The surface covered on this DUF7662 domain-containing protein from Caulobacterales centred on a short helical stretch, where a lysine lay among proline, alanine and leucine side chains, flanked by loops bearing polar and charged groups. Its partner was an antibody Fv. Every structure, contact and outcome described here came from computational prediction, and none from experiment.

Target sequence: MSKYDPLSGHLRRQRQDELELTFVEIERILGAMLPKSAALPQWWSNVTDPKTTHVQRKAWRDAGYDAFLLTGKDRVRFRRTVSSRPLSLKL

Starting antibody: VH: EVQLQQSGAEVVRSGASVKLSCTASGFSITSFVIHWVKQRPEKGLEWIGWIDSDGNTNYVPKFQGKATMTADTSSNTAYLQLSSLTSEDTAVYYCNAMPLSTLDNVEYWGQGTLVTVSA VL: DIVMTQSQKFMSTSVGDRVSITCKASQNVYRSLAWYQQKPGQSPKLMIYSASYRDTGVPDRFTGSGSGTDFTLTISNMQSEDLADYFCQQYSSEHYTFGAGTKLELK

A model of the two together, with the target as the first chain:
Amino acid sequence: MSKYDPLSGHLRRQRQDELELTFVEIERILGAMLPKSAALPQWWSNVTDPKTTHVQRKAWRDAGYDAFLLTGKDRVRFRRTVSSRPLSLKL
Amino acid sequence: EVQLQQSGAEVVRSGASVKLSCTASGFSITSFVIHWVKQRPEKGLEWIGWIDSDGNTNYVPKFQGKATMTADTSSNTAYLQLSSLTSEDTAVYYCNAMPLSTLDNVEYWGQGTLVTVSA
Amino acid sequence: DIVMTQSQKFMSTSVGDRVSITCKASQNVYRSLAWYQQKPGQSPKLMIYSASYRDTGVPDRFTGSGSGTDFTLTISNMQSEDLADYFCQQYSSEHYTFGAGTKLELK
């Protein structure tokens, strides 16, 4: 079980196609600090390298979101992928 | 043993180029971002930029054109090339590795490489 | 680029003292602020990240505080091994920047 599982749970409960979370909000959801490297855009990369296991990427990718670091603002934009949009949003 | 080992001190002529190396042991650079830092006694620490193992880079603007970062995953080594050397390039250069896939906050530093630019 | 200002270049201190080193950012860096220690001939050593969190193995006499633009590193009960240069460093922007450093010296 990854320490990032609570973020995945939070995102799965969201109805919005797009939301922003600050680093503080993410840490509160996780119950743990983000590492210093979370300030790097590469840490939030949505590209999956089959040779590496980036457990944090699974948290938003498995919930159907892409993550985008808003550099210099200590916040992350999560945007739902088209294929993962809930049917309820089509009503 | 986990470490970043940097290449030895360099004395180079003004106008020349030099290529510094930073070799990881005990971990793979494929899971890290490598940062390069310049230190001069009176100017302090200056961040040059970072490179990941896919070749993505970010340079501080003053080092664009001066510095070129590369990485070779097969030799587990990152490189910093400095071109058109001047006396302003005389400094100690550090490499630093920060993890991309991490459950912990971890940061490794090389021992530094002194570059001395002679007239 | 974000300018990091450490207004005191040197601070005279004694073993057992409480020492506070300040750092000001030219714009909001939130909590993306680190403190590094450096001794002569050595690489920088990370002491504090996220403004207030000690790195593994750092004694609890080191305390980081502040957010936004104003930050402080406090060393309570100063020890002789704490004599060093101390640098703040922001990592909020794409282009990390360091303060010029504060050197602790014995009185």

Heavy-chain residues are marked H: and light-chain residues L:, numbered sequentially along each chain; target residues have no prefix. At the outset, CDR-H3 lay against P35, K36, S37 and Q42, while the light chain reached from E27 and M33 to the loop at T71–D74. Both chains met at K36.

The first round made the substitution L:Y91L in CDR-L3, where the tyrosine rested against K36 and A39. Predicted binding was greatly reduced, and the antibody could no longer be placed reliably. Leucine probably could not replace the broad ring lying along the lysine side chain.

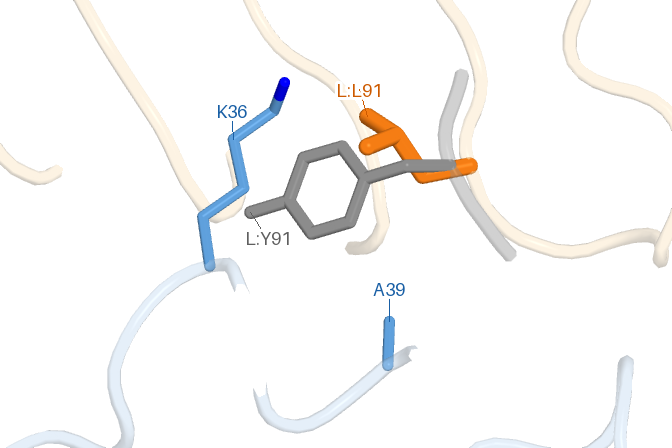
L:Y91L is overlaid on the earlier pose near K36 and A39, with the old side chain gray, the new one orange and target residues blue. The close-ups each come from a single predicted structure, whose polar contacts are dashed; some don't hold up in repeat predictions, and the text doesn't count them.

Round two introduced H:T102G at a CDR-H3 threonine that only grazed Y4, P35 and W43. The variant was inferior by the score and gave no dependable binding geometry. With the rest of the loop unchanged, glycine may have added flexibility without any compensating fit.

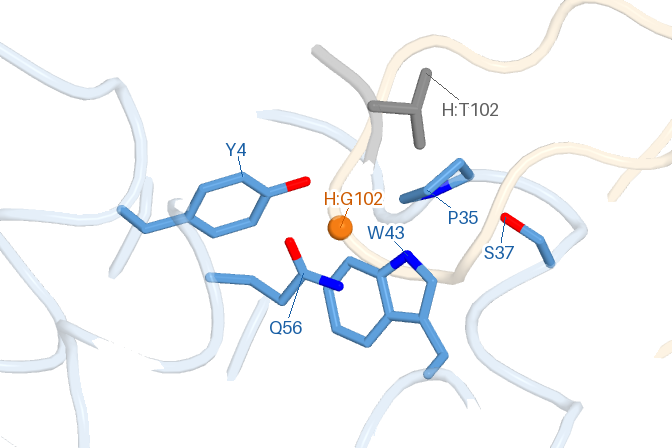
H:T102G is superimposed on the earlier pose among Y4, P35, S37, W43 and Q56.

Next, L:S92D replaced a CDR-L3 serine whose backbone was hydrogen-bonded to that of G72. This was predicted to be very harmful, and the complex became uncertain. Although aspartate has the same backbone groups, its charge may have been unwelcome near D74.

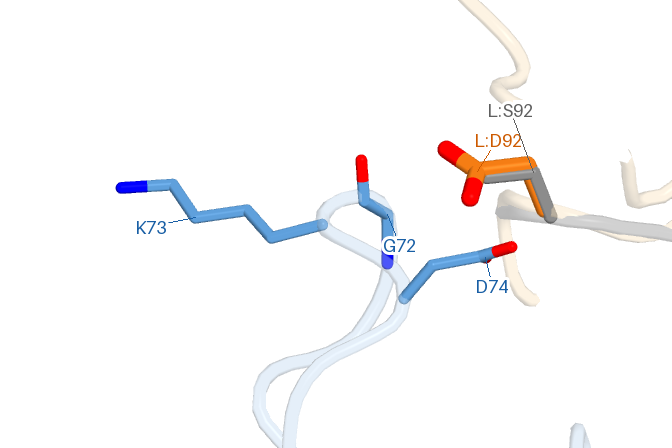
L:S92D is shown on the earlier pose beside G72, K73 and D74.

Round four tested H:M98D/L:Y53R. The CDR-H3 methionine had pressed against K36 and S37, and the CDR-L2 tyrosine against M33. The pair was expected to reduce affinity sharply, and no trustworthy model emerged. Placing charges at two packing sites may have been costly, but their separate effects could not be resolved.

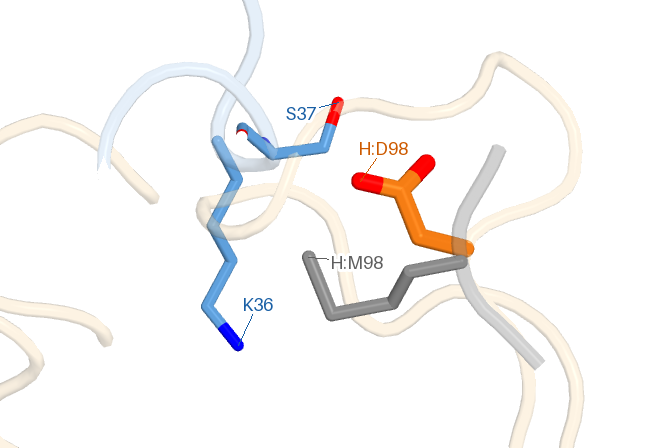
H:M98D is overlaid on the earlier pose next to K36 and S37.

In round five, L:Y91R exchanged the ring over K36 and A39 for a long, positive side chain. Predicted binding fell steeply, with no settled placement. Repulsion from K36 was plausible, though the similar result with leucine pointed to loss of the ring as a shared cause.

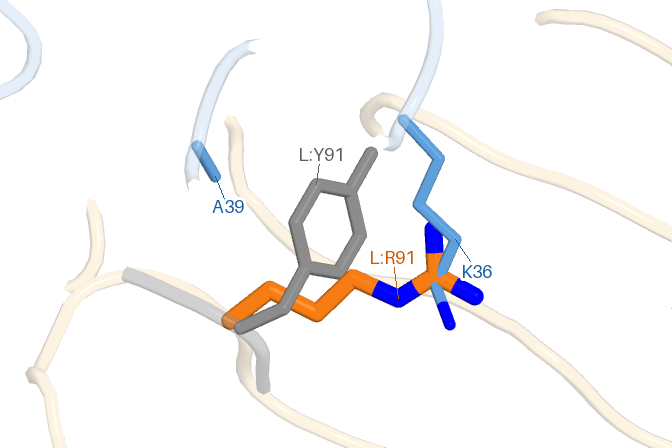
L:Y91R appears on the earlier pose with K36 and A39.

Round six made H:P99D/H:T102G in CDR-H3. The proline had a backbone hydrogen bond to S37, while the threonine lay loosely beside Y4, P35 and W43. Predicted binding was greatly improved, and this became the working design.

H:D99 kept the bond to S37, and the H:G102 backbone bonded to Y4. H:M98 gained packing with L40, and L:Y49 with P35 and K36, although H:L103 left K3 and Y4. Since the glycine alone had been unfavorable, the benefit came from the aspartate or from the combination. Removing the rigid proline perhaps let the loop exploit glycine's freedom.

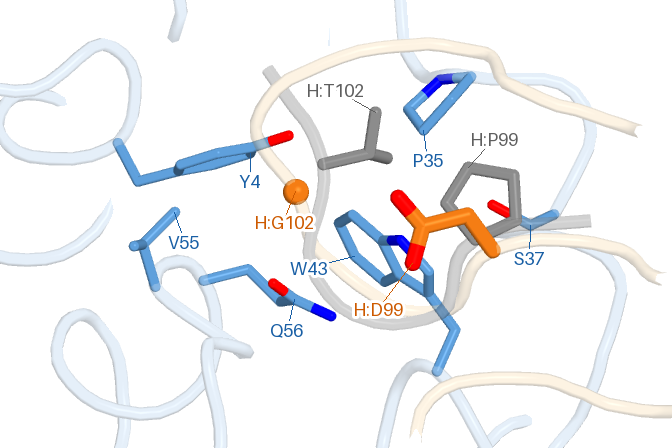
H:P99D/H:T102G is shown with Y4, P35, S37, W43, V55 and Q56.

On that background, H:G102N/L:Y49V altered the glycine bonded to Y4 and the framework tyrosine covering P35 and K36. The result was far inferior by the score. Asparagine lost the Y4 bond and merely brushed P35, while valine reached only K36. Packing of H:M98 against L40 and H:L103 against V55 also disappeared. A reshaped loop, the missing ring or both could have been responsible.

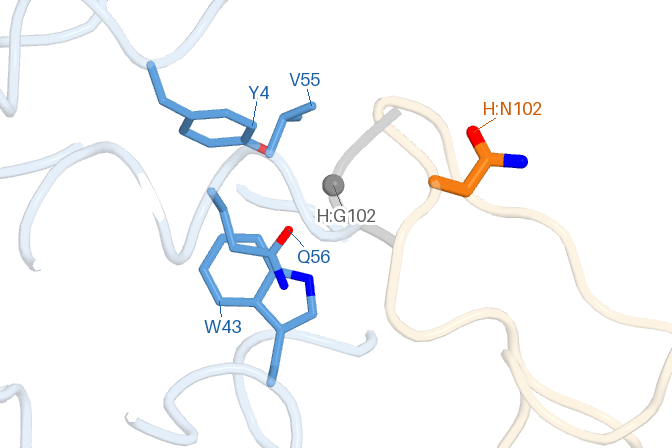
H:G102N is drawn near Y4, W43, V55 and Q56.

Round eight brought H:L100F/H:S101N. The leucine had nestled among Q42, W43 and H54, its backbone bonded to Q56, and the serine had skimmed T53, H54 and Q56. Together they were predicted to be strongly harmful. Phenylalanine reached additionally to S37 and L40, its backbone bond switched to H54, and asparagine paired backbones with V55. However, H:V33 and H:D52 lost their hold on Q42, suggesting that the wider contact displaced useful neighbors.

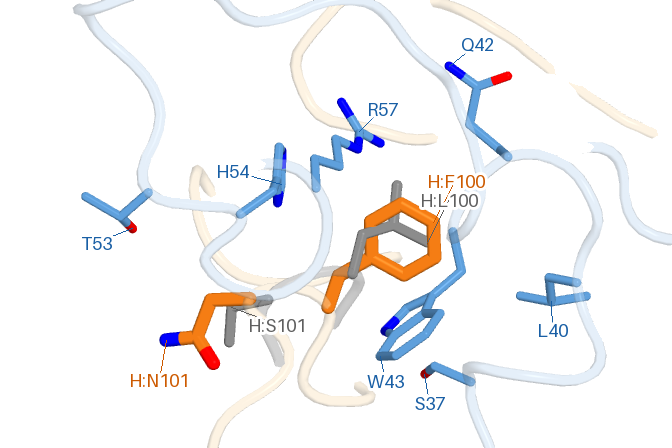
H:L100F/H:S101N is shown among S37, L40, Q42, W43, T53, H54 and R57.

H:S101D/L:Y30G then changed the same serine along with a CDR-L1 tyrosine lying against K73 and D74. A large reduction in affinity was expected. Aspartate formed a hydrogen bond to T53, and L:S32 one to D74, but glycine scarcely reached D74. The new polar contacts probably did not repay the lost aromatic packing.

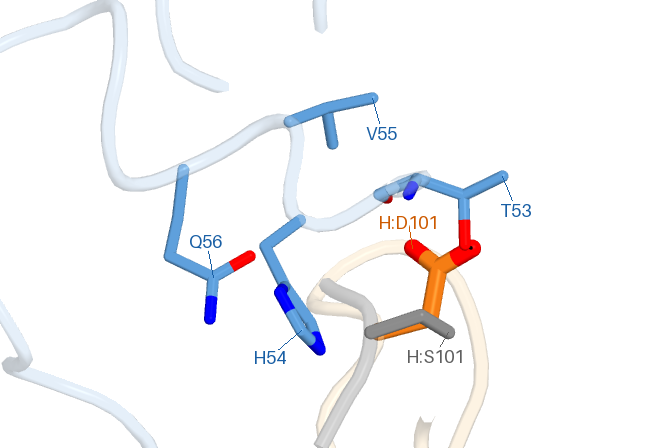
H:S101D appears beside T53, H54, V55 and Q56.

In round ten, H:T57K/H:G102S replaced a CDR-H2 threonine with no lasting target contact and the glycine bonded to Y4. Predicted binding was much reduced. Lysine also stayed free of the target, while the serine backbone bonded to W43 instead. H:L103 returned to K3 and Y4, and H:D52 released Q42. A side chain at H:102 may have rearranged the loop, although an effect of the lysine could not be excluded.

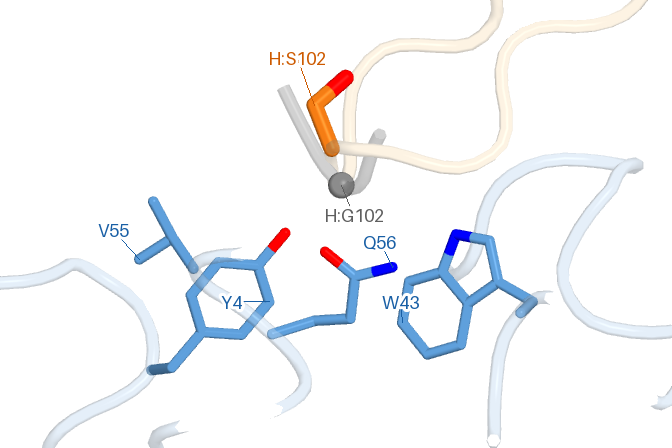
H:G102S is shown with Y4, W43, V55 and Q56.

Round eleven revisited the tyrosine over K36 and A39 with L:Y91Q. It was markedly inferior by the score. Glutamine still lay against K36 but missed A39, and L:Q89 lost its hydrogen bond to the lysine. Added light-chain contacts with G72 and D74 did not compensate. Aliphatic, charged and polar replacements had now all fared poorly, implying that the ring's shape mattered.

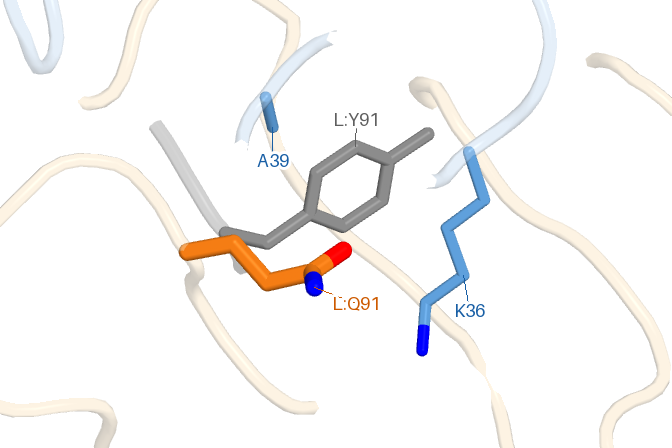
L:Y91Q is drawn with K36 and A39.

With H:G102S/L:Y30L, round twelve altered the glycine bonded to Y4 and the tyrosine against K73 and D74. The combination was predicted to be highly harmful. No reliable complex was obtained, so contacts could not explain the result or apportion it.

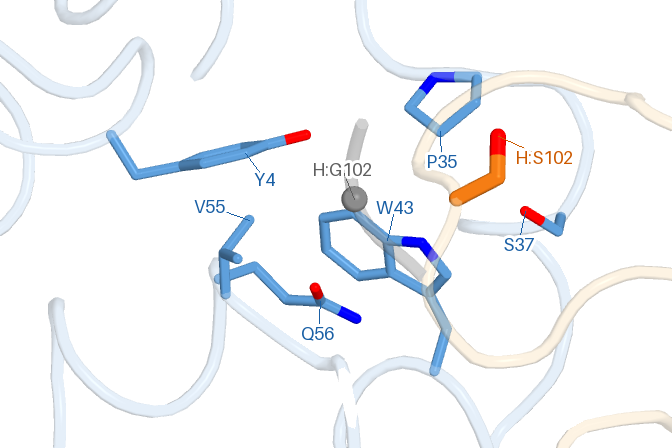
H:G102S is overlaid on the earlier pose among Y4, P35, S37, W43, V55 and Q56.

Round thirteen tried H:L103D/L:Y30R, putting charges in place of the leucine on V55 and the tyrosine on K73 and D74. Predicted binding was reduced. Arginine preserved the tyrosine's packing partners and bonded to the G72 backbone, and H:L100 gained a backbone bond to W43, but aspartate kept only a faint touch on V55. Loss of that hydrophobic contact may have outweighed the gains.

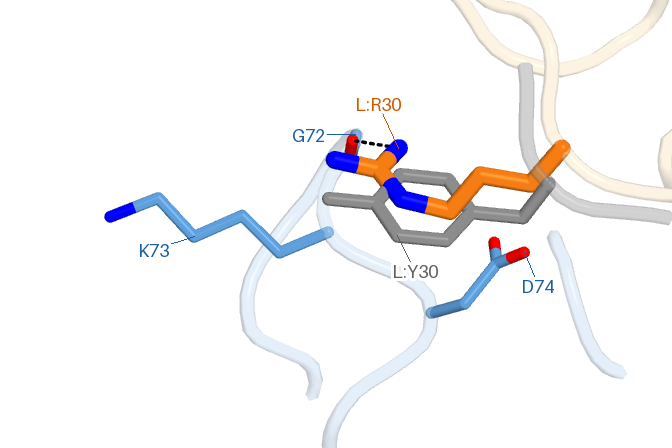
L:Y30R is shown beside G72, K73 and D74.

Round fourteen made H:M98D alone, at the methionine now touching K36, S37 and L40. This was expected to enhance affinity, and it was carried into the working design. Aspartate retained only the L40 packing, and L:Q89 lost its bond to K36, so the contacts did not explain the gain. Longer-range attraction to K36 was possible, though no new salt bridge appeared. The contrast with round four could have reflected L:Y53R or the earlier form of CDR-H3.

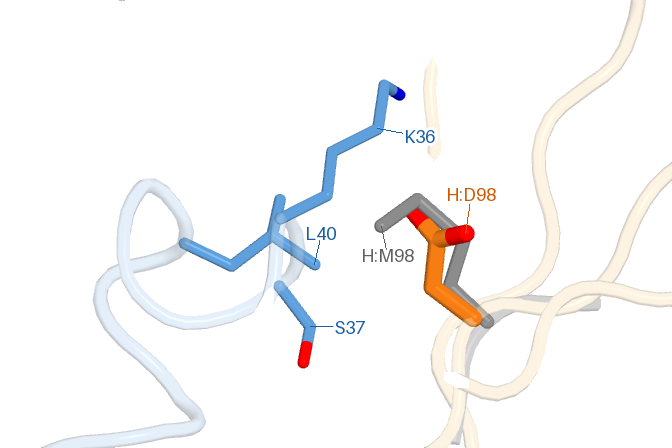
H:M98D appears with K36, S37 and L40.

L:Y49L/L:Y91V next replaced both tyrosines flanking K36, the former also touching P35 and the latter A39. Predicted binding dropped heavily. Leucine lay against M33 and P35 and left K36, while valine kept K36 but lost A39. Heavy-chain packing at Q42 and H54 also thinned. The smaller side chains probably enclosed the lysine less well.

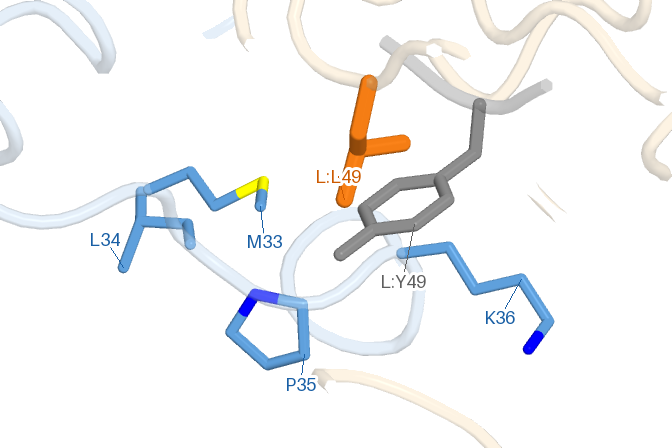
L:Y49L is drawn near M33, L34, P35 and K36.

Round sixteen tested H:D99N/L:R31S. The aspartate had a backbone bond to S37, and the CDR-L1 arginine lay against V24 and formed a salt bridge with E27. The variant was far inferior by the score. Asparagine preserved the S37 bond, but serine lost the arginine's contacts and only grazed D74, and L:Y53 also let go of E27. Disruption around E27 seemed the likelier cause, although removing the aspartate's charge may have contributed.

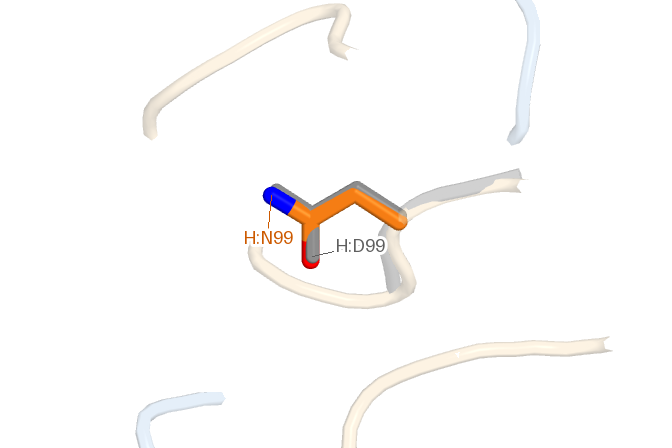
H:D99N is shown with no target residue close enough to be drawn.

The best design overall carried H:M98D/H:P99D/H:T102G and an unchanged light chain. Its interface was modelled with confidence, and its predicted binding was greatly improved over the start.

Final antibody: VH: EVQLQQSGAEVVRSGASVKLSCTASGFSITSFVIHWVKQRPEKGLEWIGWIDSDGNTNYVPKFQGKATMTADTSSNTAYLQLSSLTSEDTAVYYCNADDLSGLDNVEYWGQGTLVTVSA VL: DIVMTQSQKFMSTSVGDRVSITCKASQNVYRSLAWYQQKPGQSPKLMIYSASYRDTGVPDRFTGSGSGTDFTLTISNMQSEDLADYFCQQYSSEHYTFGAGTKLELK

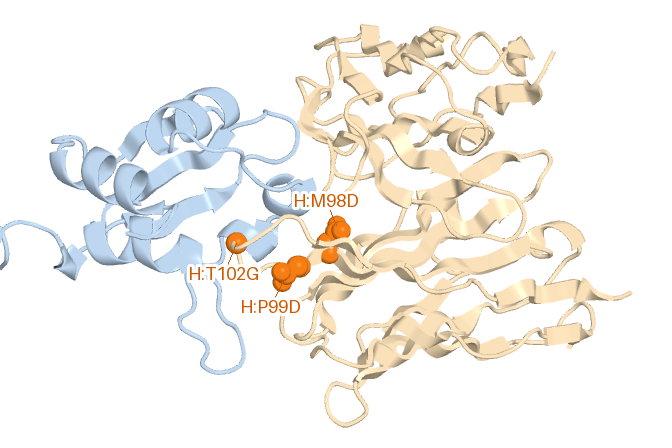
The whole final complex is shown with the target pale blue, the antibody pale orange and the substituted side chains as orange spheres.

The predictions favored a binder that enclosed K36, with tyrosine at L:91 and probably L:49, a salt bridge from H:E107 and a hydrogen bond from L:Y36. In CDR-H3 they favored aspartate at H:99 together with glycine at H:102, with backbone bonds to S37 and Y4, and in that setting aspartate at H:98. Paired substitutions gave less direct support for leucines at H:100 and H:103 against W43 and V55, tyrosine at L:30 over K73 and D74, arginine at L:31 opposite E27, and an undisturbed bond from H:D52 to Q42. They argued against removing the rings around K36, placing an acid at L:92, or introducing glycine at H:102 alone. Once the loop had been remodelled, every variant that restored a side chain there was also disfavored.